# Shaping a nanobody against EngA

EngA is a bacterial GTP-binding protein involved in ribosome assembly. The sequence used here comes from Bacilli and may represent a single domain.

Target: MSAKERTRLRTLFPYINEASENHKKRVQSSTLNEVVTDAISMNPTPTDKGRRLNVFYATQVAIEPPTFVVFVNDVELMHFSYKRYLENQIRAAFGFEGTPIHIIARKRN

Starting nanobody: QLQLVESGGGLVQAGGSMRLSCAASRNIEKYEVGWHRQAPGKQRELVAKILLEFPEYADSVKGRFTISRDNTKNTVYLQMNSLKVEDTAVYYCAAKDLEYDRTYWGQGTQVTVSS

The site on EngA consisted of strands carrying Y57, V61, V69, F71, I104 and R106, along with loop residues R26, R108 and N109. Numbering runs sequentially along each chain rather than following an antibody scheme. All structures and outcomes below were computed, not measured in a laboratory.

## CDR2 and CDR1 across the strands and loops

The first variant changed E to Q at position 56, where the nanobody's CDR2 glutamate formed a salt bridge with EngA's R26. As a result, predicted affinity rose, and the mutation was kept. Glutamine hydrogen-bonded to R26 and lay against it, suggesting that close fit mattered more here than opposite charge.

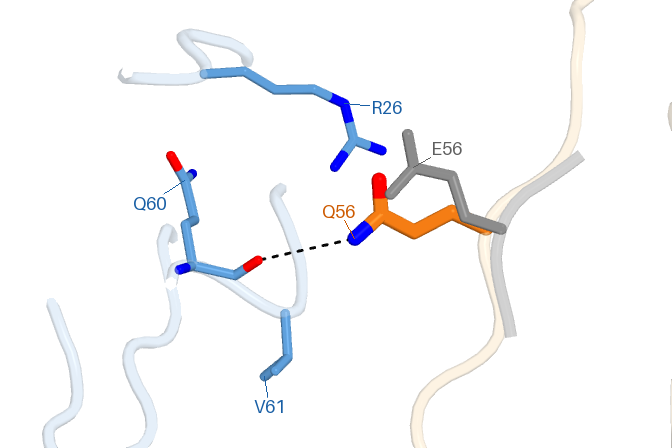
E to Q at position 56 near target R26, Q60 and V61, with the old side chain gray, the new one orange and target residues blue. Dashes in these pictures mark polar contacts in a single prediction; only those that persist from model to model count as bonds in the text.

In CDR1, K to D at position 30 replaced a lysine that touched target R108 and hydrogen-bonded to N109. Modelled recognition was about equal to that of the best design so far, so lysine stayed. Aspartate met target F71 and bonded to N109, including its backbone, but lost R108, perhaps an even trade.

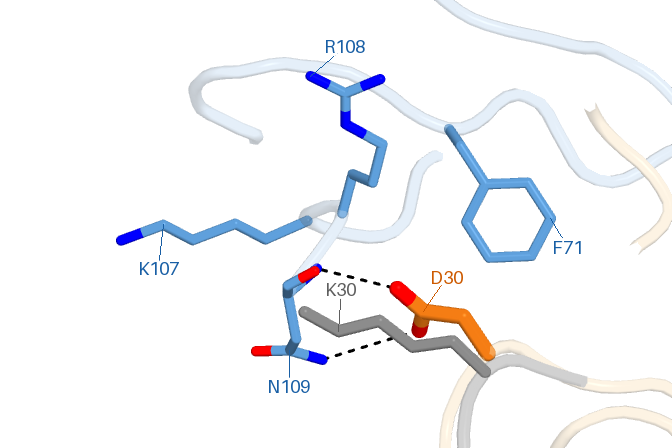
K to D at position 30, with target F71, K107, R108 and N109.

E to R at position 53 reversed the charge of a CDR2 residue salt-bridged to EngA's R106. Predicted binding trailed far behind the best design so far. No reliable bound arrangement emerged, probably because an attraction had become a repulsion between arginines.

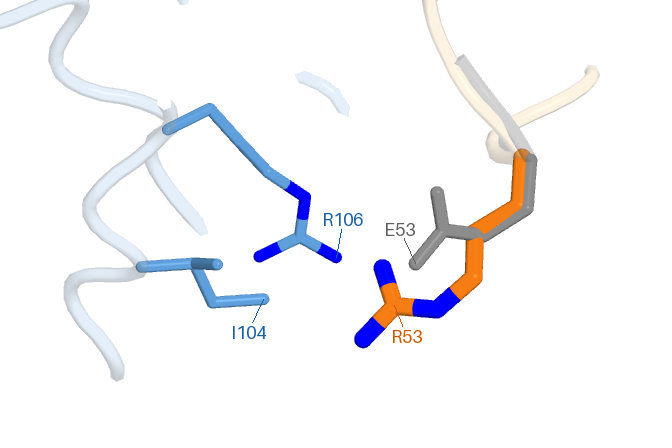
E to R at position 53, overlaid on the earlier pose beside target I104 and R106.

L to G at position 51 removed a side chain resting against target V61 and F71. This variant showed a large loss in computed affinity and could not be placed with confidence. Glycine likely left a hydrophobic gap and loosened CDR2.

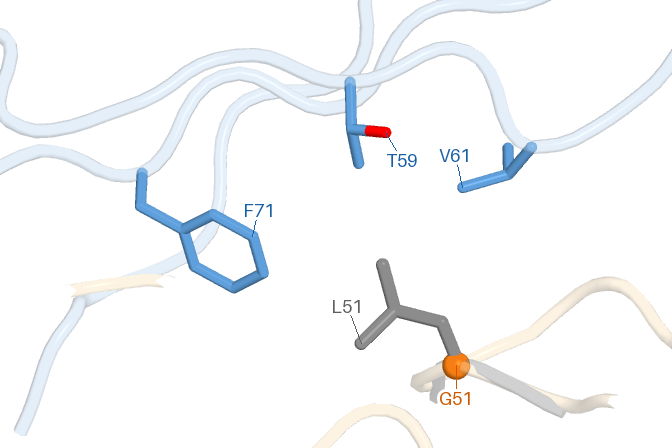
L to G at position 51, overlaid on the earlier pose beside target T59, V61 and F71.

F to A at position 54 took away a ring that contacted EngA's V61 and I104. As a result, predicted affinity fell sharply. The nanobody's placement became uncertain, plausibly because a methyl group could not cover those hydrophobic residues.

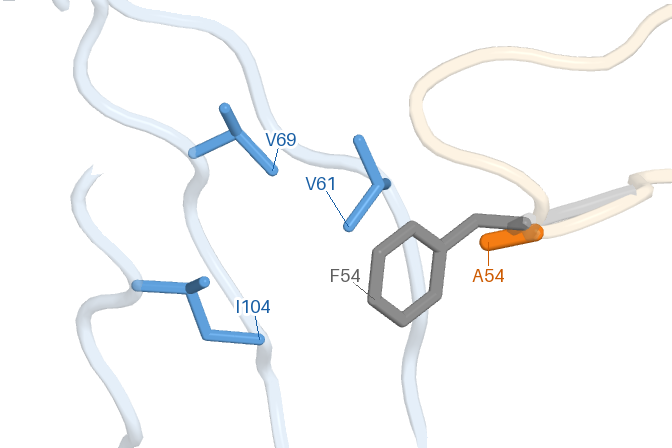
F to A at position 54, overlaid on the earlier pose beside target V61, V69 and I104.

K to N at position 30 put a short amide where lysine met target R108 and N109. Predicted recognition matched that of the best design so far, and lysine again stayed. Asparagine touched only target F71, suggesting that lysine's contacts were replaceable.

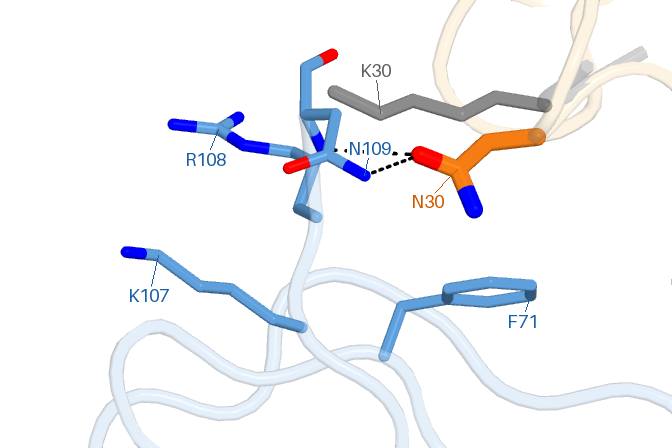
K to N at position 30, with target F71, K107, R108 and N109.

F to M at position 54 exchanged the ring against target V61 and I104 for a flexible hydrophobic chain. Modelled binding fell far short of the best design so far, with no convincing docked structure. Hydrophobicity alone seemed insufficient without the ring's breadth and rigidity.

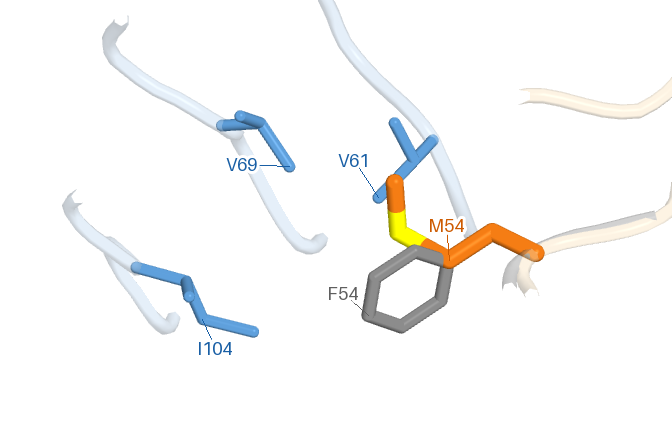
F to M at position 54, overlaid on the earlier pose beside target V61, V69 and I104.

Q to D at position 56 restored a negative charge where glutamine hydrogen-bonded to and leaned on EngA's R26. The outcome was a loss in predicted affinity. Aspartate formed a salt bridge with R26, and nanobody E99 gained contact with target Y57. Like the original glutamate, however, aspartate lacked glutamine's packing, which may explain why both acids fared worse.

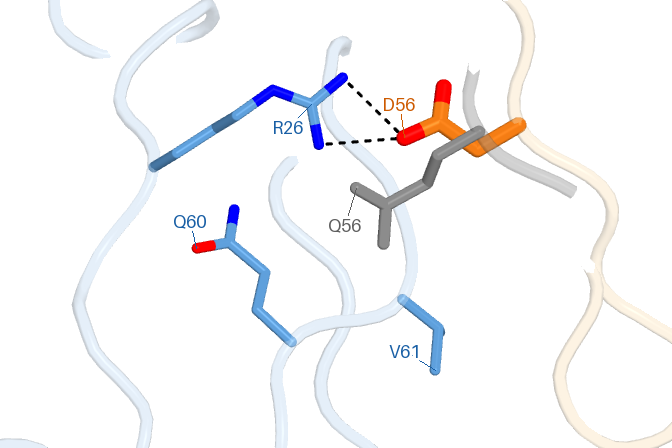
Q to D at position 56, with target R26, Q60 and V61.

## CDR1 at the end of the target chain

K to Q at position 30 replaced the lysine beside target R108 and N109 with a neutral amide. With this mutation, predicted affinity increased, and glutamine was carried forward. It kept both neighbors, touched target F71 and hydrogen-bonded to the backbone of K107 and N109, while nanobody E99 gained contact with target Y57. Being longer than aspartate or asparagine probably let it span these partners.

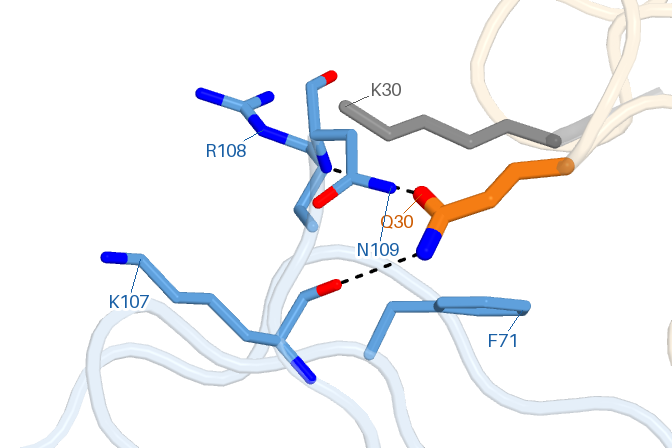
K to Q at position 30, with target F71, K107, R108 and N109.

Q to V at position 30 swapped that backbone-bonding glutamine for a small, branched side chain. Modelled recognition was far poorer than in the best design so far. Valine retained only target F71. Lost hydrogen bonds likely contributed, but asparagine had been tolerated with the same contact, so contacts alone did not explain the size of the drop.

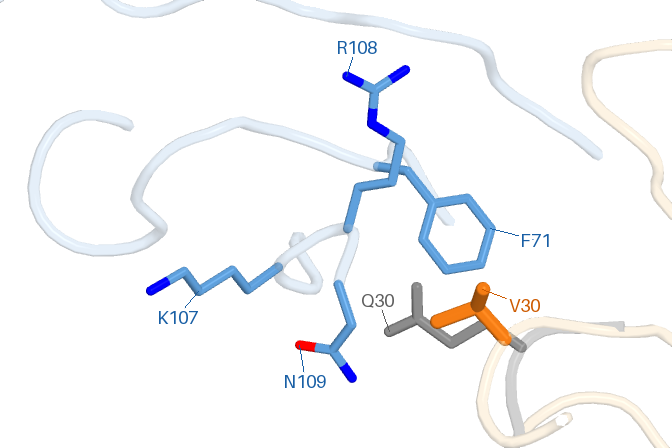
Q to V at position 30, with target F71, K107, R108 and N109.

## CDR3 and CDR2 along the strands

D to Q at position 101 altered a CDR3 residue with no consistent target contact. Predicted binding resembled that of the best design so far, so aspartate stayed. Glutamine hydrogen-bonded to EngA's Y57 while nanobody E99 lost contact with that tyrosine, and the effects may have cancelled.

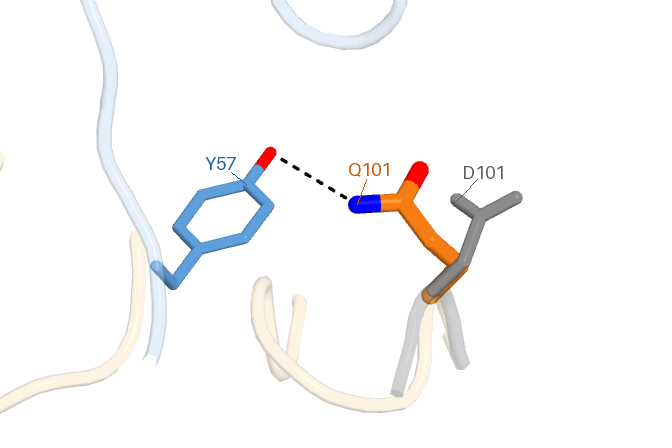
D to Q at position 101, with target Y57.

In CDR2, L to F at position 52 enlarged a residue nestled against target V69, F71 and R106. This variant lost computed affinity. Phenylalanine kept the same partners, but nanobody Q30 lost target F71 and nanobody E99 lost target Y57, suggesting that the extra bulk shifted the other loops.

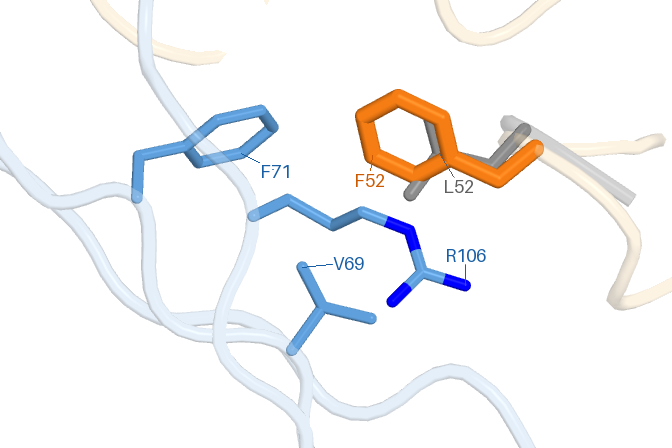
L to F at position 52, with target V69, F71 and R106.

L to P at position 51 replaced the leucine lying against EngA's V61. As a result, predicted affinity dropped steeply, leaving no dependable placement. Proline may have distorted the backbone and, like glycine, probably could not supply leucine's hydrophobic reach.

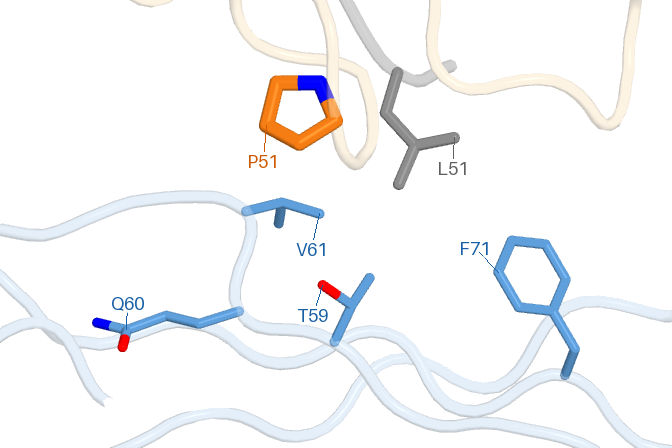
L to P at position 51, overlaid on the earlier pose beside target T59, Q60, V61 and F71.

F to G at position 54 removed the side chain covering target V61 and I104. Predicted recognition was much poorer than in the best design so far, and the bound arrangement was uncertain. Together with alanine and methionine, this pointed to a need for the ring.

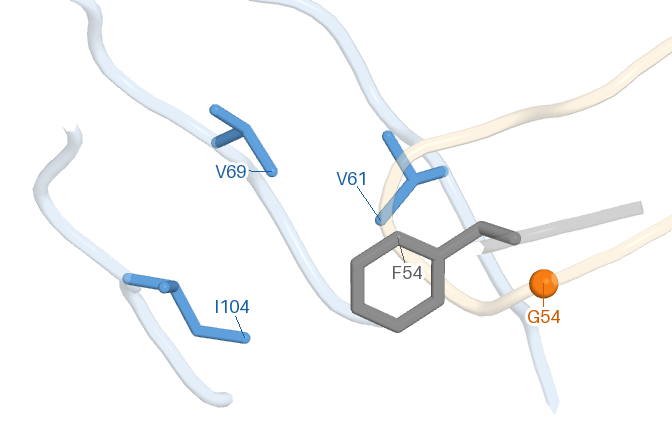
F to G at position 54, overlaid on the earlier pose beside target V61, V69 and I104.

In CDR3, L to P at position 98 changed a residue touching EngA's Y57 and T59. Modelled binding surpassed that of the best design so far, and the mutation was kept. Proline touched only Y57, but nanobody D97 gained a salt bridge with target R108. Proline's constrained backbone may have held the loop in a shape suited to that pairing.

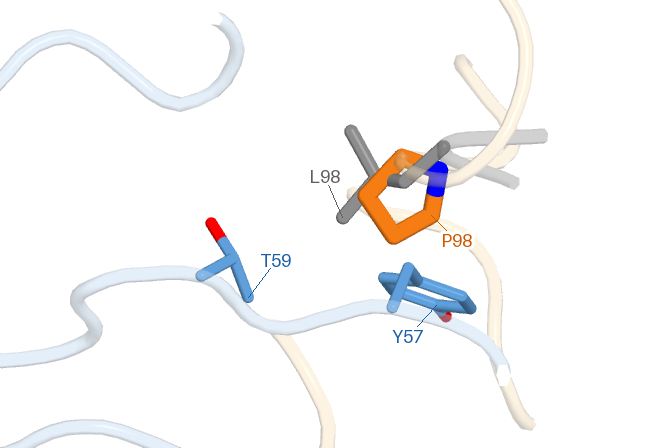
L to P at position 98, with target Y57 and T59.

L to Y at position 52 put a hydroxyl-bearing ring where leucine met target V69, F71 and R106. The variant showed a large loss in predicted affinity, with no trustworthy placement. Tyrosine probably combined phenylalanine's crowding with the cost of burying a polar group.

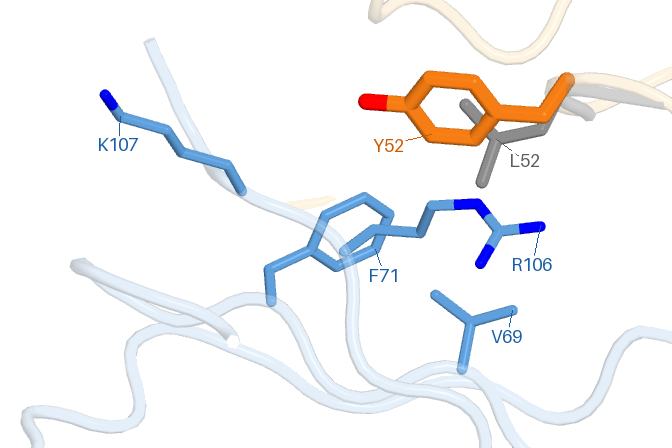
L to Y at position 52, overlaid on the earlier pose beside target V69, F71, R106 and K107.

## The whole interface

The best design overall carried E to Q at position 56, K to Q at position 30 and L to P at position 98. Its predicted binding was far better than the starting nanobody's, and its interface was modelled with confidence.

Final nanobody: QLQLVESGGGLVQAGGSMRLSCAASRNIEQYEVGWHRQAPGKQRELVAKILLEFPQYADSVKGRFTISRDNTKNTVYLQMNSLKVEDTAVYYCAAKDPEYDRTYWGQGTQVTVSS

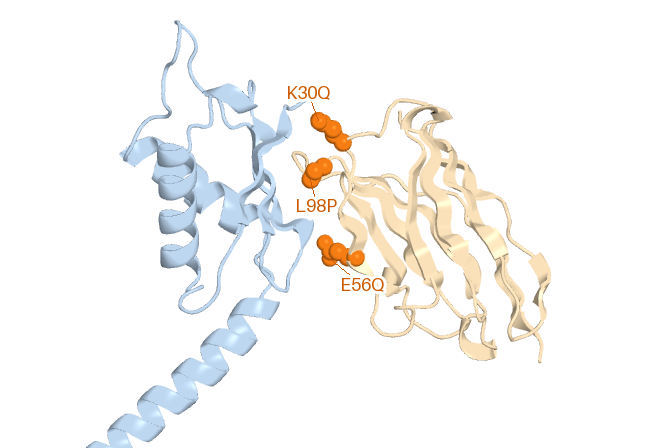
The final complex, with EngA pale blue, the nanobody pale orange and side chains that differ from the start as orange spheres.

The predictions favored a closely fitted hydrophobic center in CDR2: leucine at 51 against EngA's V61, leucine at 52 against its V69 and F71, and phenylalanine at 54 over its V61, V69 and I104.

Around that center, they favored acidic residues at nanobody position 53, facing target R106, and at 97 and 99, facing target R108, although 97 and 99 were never mutated. Glutamine was preferred at 56, where it both packed against and bonded to target R26, and at 30, where it reached the target's backbone. Proline suited position 98, beside target Y57.

The predictions argued against a positive charge at nanobody position 53, glycine or proline at 51, aromatic bulk at 52, losing the ring at 54, an acid at 56 and valine at 30.